The target was the small ribosomal subunit protein bS20 from a Gemmatimonadota bacterium.

Target sequence: MPKMKSAKKSLRKSYEQRDRNKHITSTMRSAIKQVREAADATGGQEALARAISVIDVSQKKGVIHKNTASRYKSRLTHFVRGLG

Starting nanobody, numbered sequentially along the chain: QVQLQESGGGLVQAGDSLRLSCAASGRTSSILYVGWFRQAPGKEREFVAGIYMRRPITHYADFVKGRFTISRDNVKNTVYLQMNSLKPEDTAVYYCAALLRGGRFSDESSYAYWGQGTQVTVSS

Predicted structure:
Amino acid sequence: MPKMKSAKKSLRKSYEQRDRNKHITSTMRSAIKQVREAADATGGQEALARAISVIDVSQKKGVIHKNTASRYKSRLTHFVRGLG
Amino acid sequence: QVQLQESGGGLVQAGDSLRLSCAASGRTSSILYVGWFRQAPGKEREFVAGIYMRRPITHYADFVKGRFTISRDNVKNTVYLQMNSLKPEDTAVYYCAALLRGGRFSDESSYAYWGQGTQVTVSS
Repeated sequence: MPKMKSAKKSLRKSYEQRDRNKHITSTMRSAIKQVREAADATGGQEALARAISVIDVSQKKGVIHKNTASRYKSRLTHFVRGLG
Repeated sequence: QVQLQESGGGLVQAGDSLRLSCAASGRTSSILYVGWFRQAPGKEREFVAGIYMRRPITHYADFVKGRFTISRDNVKNTVYLQMNSLKPEDTAVYYCAALLRGGRFSDESSYAYWGQGTQVTVSS
């Protein structure tokens, strides 16, 4: 009986973590999309600041590797620079 | 102080073409980007295509890629949407809108001025 309770608790925690990761990933992808859809440099800089924050959170929570986070930030920064 | 007027809508058969026009007047030099949106009955307004007024950059929604072409005539301050291979699913009121600064080209809330719309009806 104790093993069954422990296994049930472990499975529920795994589902909860997966759901949080899906939300984090969705939020990050939305922030990246908003940068790419920015109409000018002013809107782009605002969207970039938010995207950097969301990407940093995604990295801190372990959803993406630091190298992936750095690549996203670099590519978005260069994209916004090209809007101006 | 920008006014937009759409024209060129109508009733056509599936497979036909139409060209919509969006004539801008007033402070037209303040317009950064012109977007076309459409709204079918019972649906939310959605981005169709858009063009920068002073850059050679255009955008298209995925559902219209390959069938529609946006262009502009800066002397006439007019933006055109050439719609080819029309389908019944393209039936909607089509709006042009002007974005002056900031925001996102696909987000209708980023647009300061709107035309009154032109109906496009595509029958099978």

All structures and binding outcomes here came from computational prediction, and none was measured.

## Mutant 1: three positions

Arg55Leu in CDR2 was combined with Arg101Thr and Ser106Phe in CDR3. Arg55 had grazed the target's Gly82 and Leu83, Arg101 had brushed its Asp40, and Ser106 had hydrogen-bonded to its Glu37. Set against the starting design, the first reference, this mutant was a far weaker predicted binder. The model could not place it reliably. Losing the serine's bond was a plausible cause, but the three substitutions could not be separated.

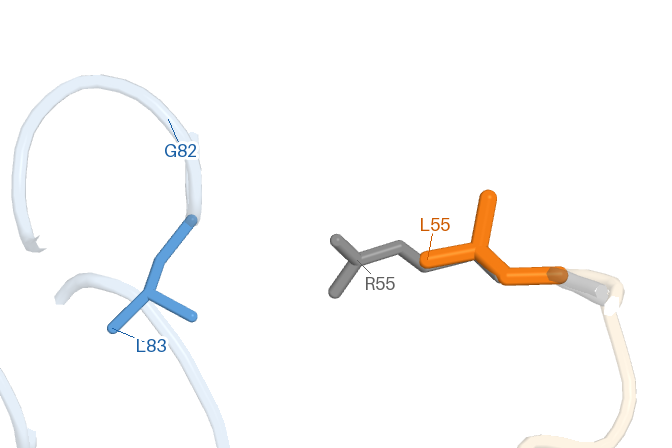
Arg55Leu overlaid on the earlier pose near Gly82 and Leu83, with the old side chain gray, the new one orange and target residues blue. Throughout, dashed lines are the polar contacts of just the one model drawn; only those that persist from model to model count as bonds in the text.

## Mutant 2: Tyr52Phe

The binder's Tyr52, in CDR2, lay against Ala39 in a target loop and hydrogen-bonded to its backbone. Tyr52Phe was predicted to be a much worse binder than the reference. No dependable pose emerged. Phenylalanine keeps the ring but lacks the hydroxyl, so the hydrogen bond probably mattered.

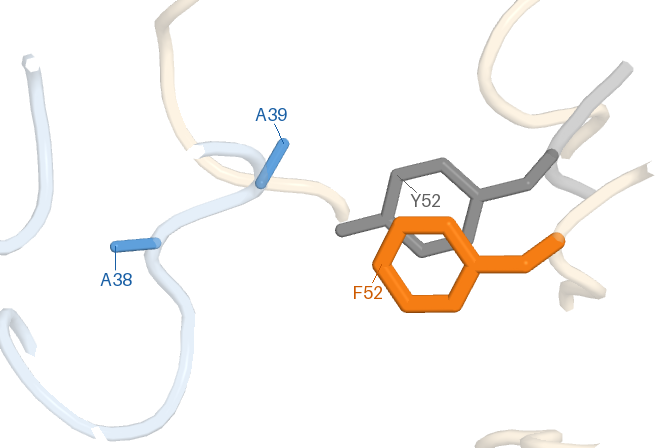
Tyr52Phe beside target Ala38 and Ala39.

## Mutant 3: Tyr52Trp

Tyr52Trp put a larger ring in place of the same contact with target Ala39. Binding dropped sharply, per the model. The complex was left uncertain. Tryptophan can donate a hydrogen bond, but its bulk and differently placed donor may have suited the loop poorly.

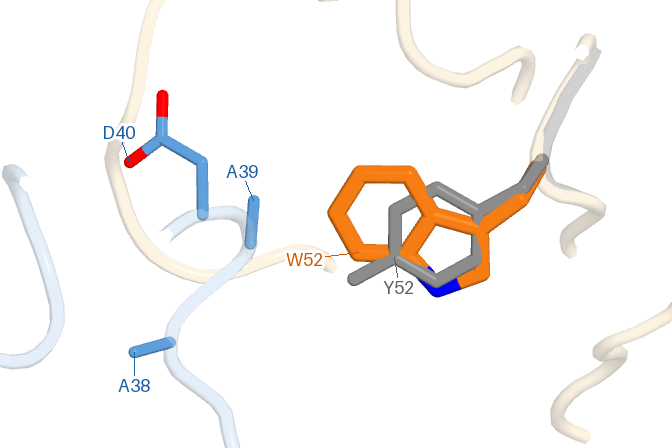
Tyr52Trp overlaid on the earlier pose, with target Ala38, Ala39 and Asp40.

## Mutant 4: Phe105Ala

Phe105 in CDR3 rested on the target's Glu37, at the end of a helix, and the two shared a backbone hydrogen bond. Put simply, Phe105Ala made the nanobody stick far less tightly in the prediction. No convincing arrangement was found. Alanine can still make backbone bonds, which pointed to the missing ring surface as the cost.

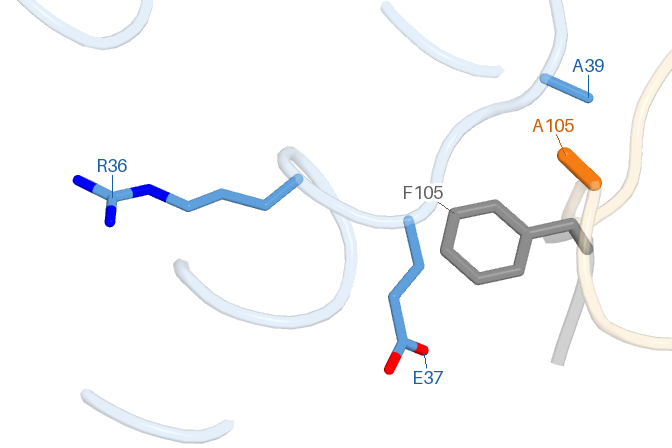
Phe105Ala near target Arg36, Glu37 and Ala39.

## Mutant 5: Phe105Trp

Phe105Trp enlarged the ring lying on target Glu37. Predicted binding was enhanced, and this mutant became the reference. Trp105 kept the packing and the backbone pairing, and added another hydrogen bond to the Glu37 backbone. The indole NH, which phenylalanine lacks, was the likely donor, and helix ends often offer free carbonyls to such groups.

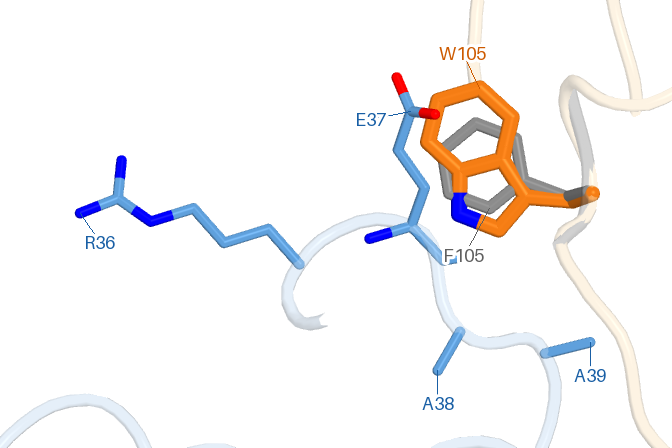
Phe105Trp with target residues Arg36 through Ala39.

## Mutant 6: Ser106Tyr

Ser106Tyr replaced the small CDR3 residue that hydrogen-bonded to target Glu37. Against the reference, it was a much weaker binder in the model. Its placement was unresolved. Tyrosine also has a hydroxyl, but carries it much farther out, probably too far to stand in for serine's.

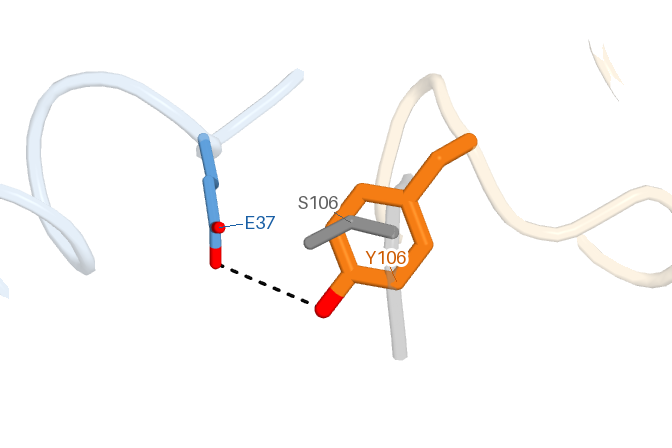
Ser106Tyr beside target Glu37.

## Mutant 7: Arg104Gln

Arg104 in CDR3 packed along the target's Gln34 and Glu37 and formed a salt bridge with Glu37. The Arg104Gln mutant was predicted to bind better than the reference and replaced it, carrying Trp105 forward. Gln104 retained both packing contacts and traded the salt bridge for a hydrogen bond to the Gln34 backbone. A neutral amide may have fitted better here, since exposed salt bridges often contribute little and the target is rich in positive charge.

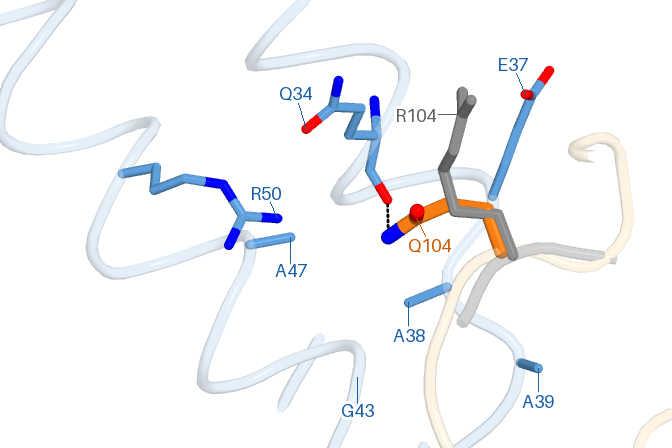
Arg104Gln among target residues including Gln34, Glu37 and Arg50.

## Mutant 8: Tyr52Asn

Tyr52Asn put a short amide where the ring had packed and hydrogen-bonded against target Ala39. Modelled binding fell steeply. Asn52 still bonded to the Ala39 backbone, but its packing there was gone, as was that of the binder's Leu32. Meanwhile, the binder's Tyr33 and Trp105 gained contact with Ala39, and its Ile57 with target Leu83. In these surroundings, the new contacts apparently did not repay the lost ones.

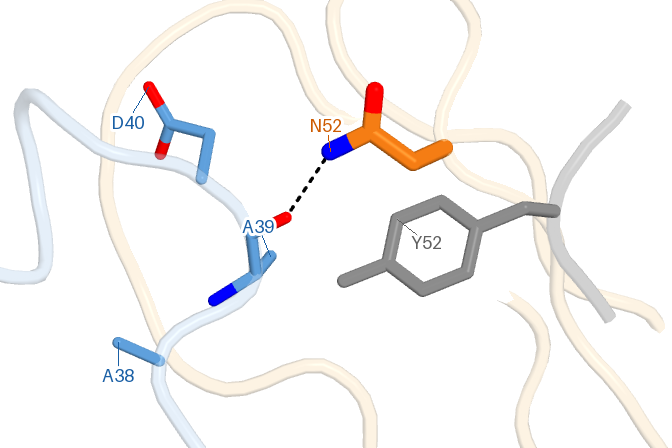
Tyr52Asn beside target Ala38, Ala39 and Asp40.

## Mutant 9: Gly103Pro

Gly103 in CDR3 made a backbone-to-backbone hydrogen bond with target Ala39. Gly103Pro was expected to make the nanobody hold on far less tightly. The model settled on no trustworthy pose. Proline has no backbone NH and restricts the chain's shape, and either could have upset this close approach.

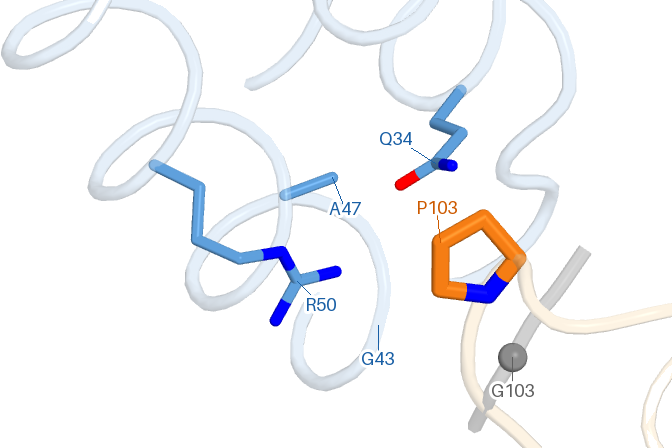
Gly103Pro with target Gln34, Gly43, Ala47 and Arg50.

## Mutant 10: Leu32Ser

Leu32Ser changed the CDR1 residue that leaned on the target's Ala39 and Asp40. Computed binding was greatly diminished. Ser32 hydrogen-bonded to the Ala39 backbone, while Tyr52 moved its bond to the Ala38 backbone and touched Leu83. The binder's Arg55 bonded to the target's Phe79 backbone, and Trp105 lost its extra bond to Glu37. With tyrosine at 52, shrinking residue 32 seemed to shift the interface into a poorer register.

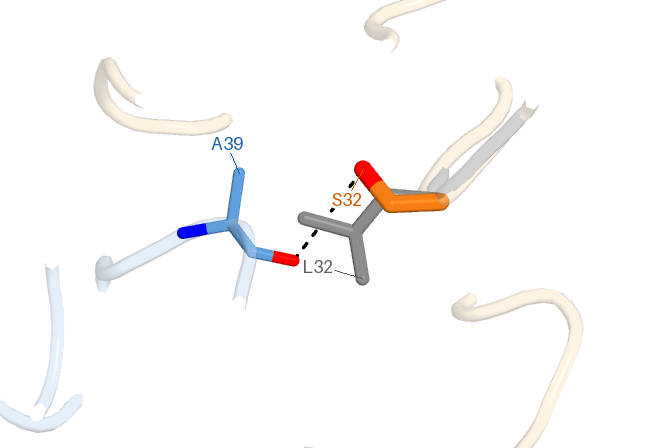
Leu32Ser near target Ala39, with the old binder overlaid on the new pose.

## Mutant 11: one change in each CDR

Leu32Tyr, Tyr52Lys and Ser106Gly came together. The old residues had respectively packed on target Ala39 and Asp40, gripped Ala39, and hydrogen-bonded to Glu37. The mutant was a far weaker predicted binder than the reference. It had no reliable pose, and with three contact points altered, no single substitution could be blamed.

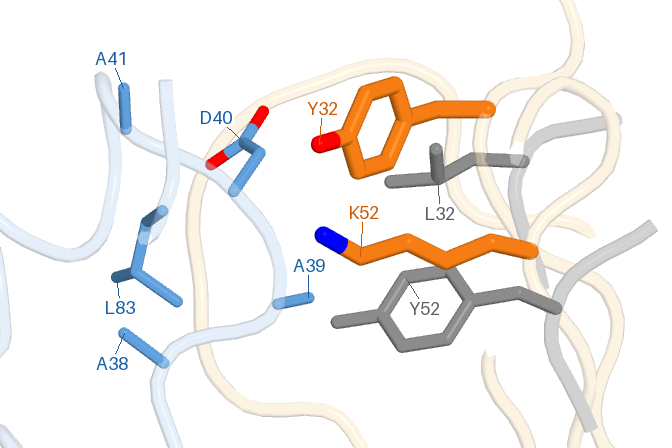
Leu32Tyr and Tyr52Lys near target Ala38 through Ala41 and Leu83.

## Mutant 12: Ala112Asn

Ala112, late in CDR3, had no consistent contact with the target. Ala112Asn was about as good a binder as the reference in the prediction, and was not kept. Asn112 made no lasting contact either, which probably explained the indifference.

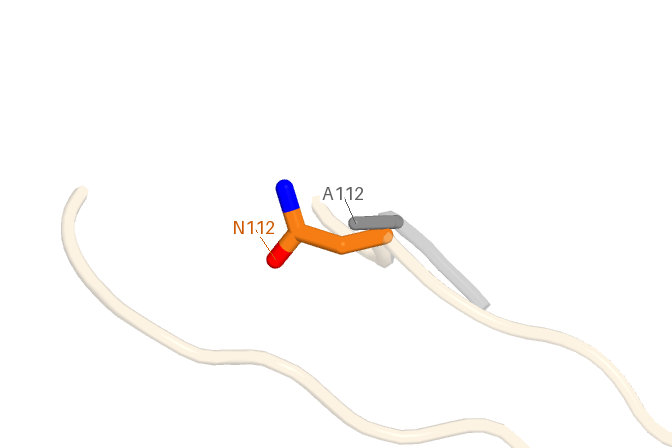
Ala112Asn, with no target residue close enough to draw.

## Mutant 13: Leu99Met

Leu99, near the start of CDR3, packed against target Ala39. With Leu99Met, binding dropped heavily, per the model. No credible complex formed. Methionine is also hydrophobic, but its longer, flexible, unbranched chain may have cradled the small alanine less well.

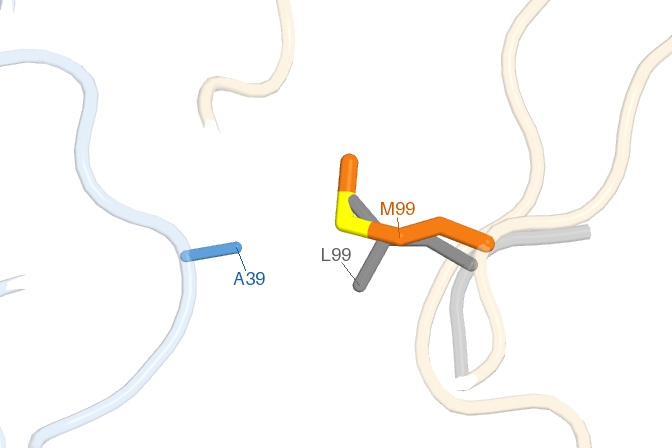
Leu99Met beside target Ala39.

## Mutant 14: positions 52, 102 and 103

This mutant combined Tyr52Glu, Gly102Asp and Gly103Leu. Tyr52 and Gly103 had bonded to the target's Ala39 backbone, and the Gly102 backbone to its Asp40. Together, the substitutions made the nanobody stick much less tightly in the model. The pose was indeterminate. New carboxylates near Asp40 and crowding at the former glycines were both possible causes.

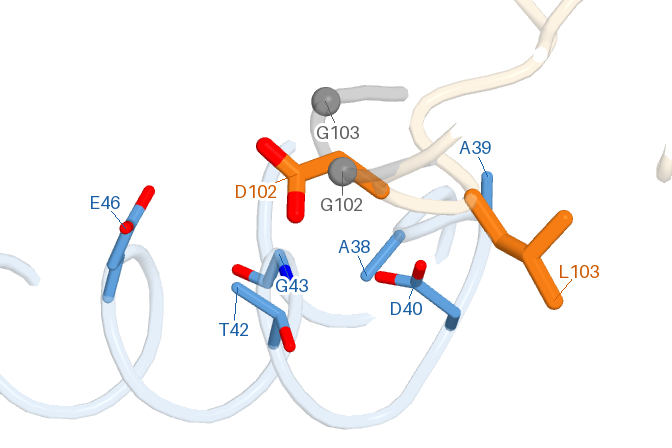
Gly102Asp and Gly103Leu overlaid on the earlier pose, near target residues including Ala39, Asp40 and Thr42.

## Mutant 15: positions 52, 103 and 104

Tyr52Asp, Gly103Pro and Gln104Leu changed two hydrogen-bond partners of target Ala39 and the residue bonded to the Gln34 backbone. Predicted binding was severely diminished. The nanobody could not be positioned with confidence. Gly103Pro had been very damaging alone, so little could be learned about the other two.

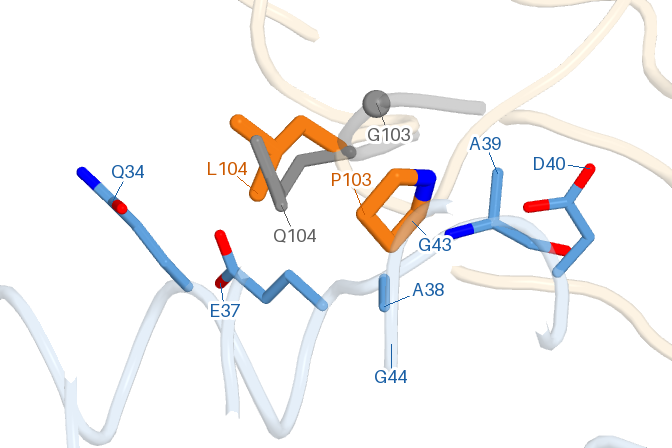
Gln104Leu and Gly103Pro overlaid on the earlier pose, near target residues including Gln34, Glu37 and Ala39.

## Mutant 16: Ser106Ala

Ser106Ala removed just the hydroxyl from the serine bonded to target Glu37. Set against the reference, it was a weaker binder in the prediction. Ala106 only skimmed Glu37. The drop was milder than with tyrosine, suggesting that the hydrogen bond helped and that bulk carried a further penalty.

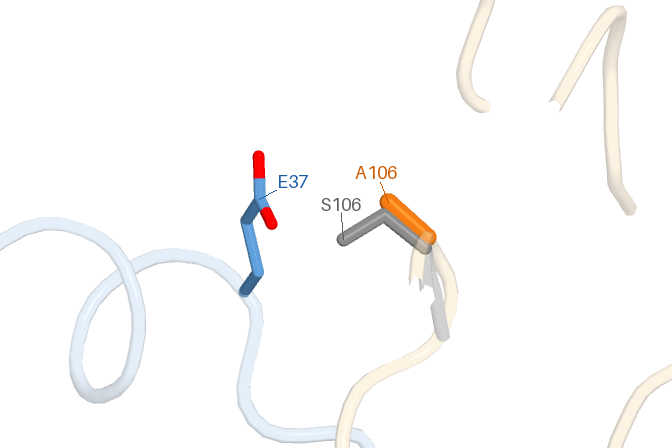
Ser106Ala beside target Glu37.

## Mutant 17: positions 32, 52 and 99

Leu32Ser, Tyr52Asn and Leu99Ile changed three residues that packed around target Ala39, with Leu32 also touching Asp40 and Tyr52 bonding to the Ala39 backbone. The mutant was a better predicted binder than the reference and took its place.

Ser32 now hydrogen-bonded to and packed on Asp40, Asn52 bonded to the Ala39 backbone, and Ile99 kept the Ala39 packing. The binder's Tyr33, Ile57 and Arg101 gained contacts with Ala39, Leu83 and Thr42, respectively. Since Leu32Ser and Tyr52Asn had each done badly alone, the gain appeared cooperative, perhaps because smaller neighbours let the target loop reseat. Leu99Ile was never tested alone, so its share was unknown.

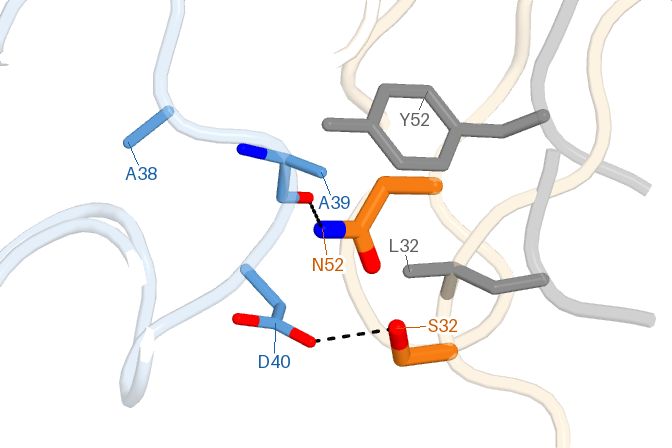
Leu32Ser and Tyr52Asn around target Ala38, Ala39 and Asp40.

## Mutant 18: Gly103Asn

Gly103Asn added a side chain at the residue whose backbone paired with target Ala39. Modelled binding plunged. No firm pose was found. Asparagine keeps the NH that proline lacks, so this position probably needed glycine's small size or conformational freedom.

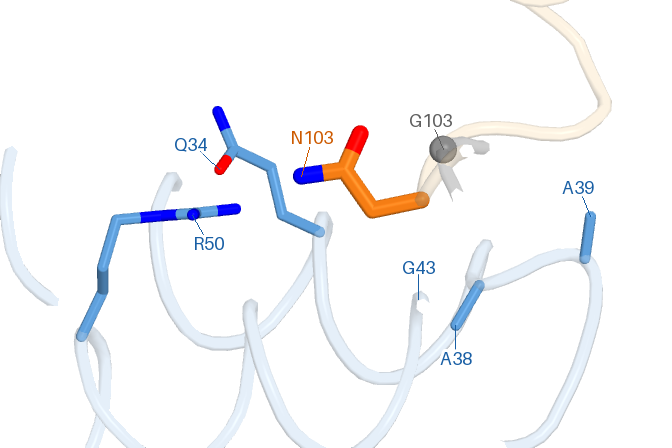
Gly103Asn overlaid on the earlier pose, near target residues including Ala38, Ala39 and Gly43.

## What the predictions favored

The best design was mutant 17, carrying Leu32Ser, Tyr52Asn, Leu99Ile, Arg104Gln and Phe105Trp. It had a confidently modelled interface and was predicted to bind far better than the start.

Final sequence: QVQLQESGGGLVQAGDSLRLSCAASGRTSSISYVGWFRQAPGKEREFVAGINMRRPITHYADFVKGRFTISRDNVKNTVYLQMNSLKPEDTAVYYCAAILRGGQWSDESSYAYWGQGTQVTVSS

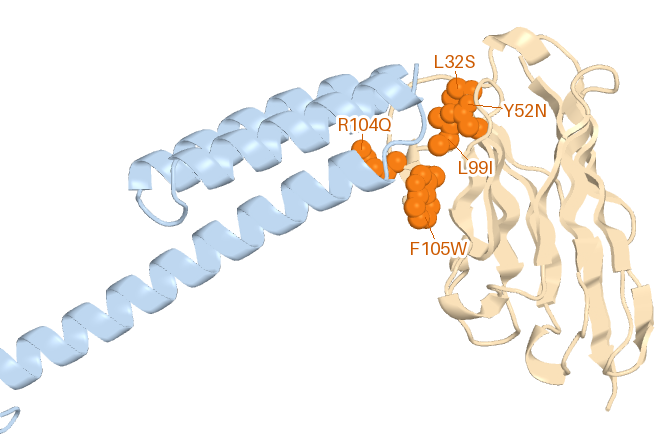
The final complex, with the target pale blue, the binder pale orange and the changed side chains as orange spheres.

The interface centred on the target's Glu37, Ala39 and Asp40, with much of the hydrogen bonding directed at backbone. Along the helix end, the predictions favored a neutral amide at binder position 104, a large aromatic with a donor at 105 and a small hydroxyl at 106. Around the loop, they favored glycine at 103, a branched hydrophobic residue at 99 and a well-placed hydrogen-bonding group at 52. Gly102 bonded to Asp40 through its backbone but was never varied alone, while Tyr33, Ile57 and Arg101 supplied additional packing.

The changes to avoid were side chains at 103, bulk at 106, loss of the ring at 105, methionine at 99, and phenylalanine or tryptophan at 52. Small polar residues at 32 and 52 were favored only as a set with Ile99, and either one introduced alone sharply lowered predicted binding.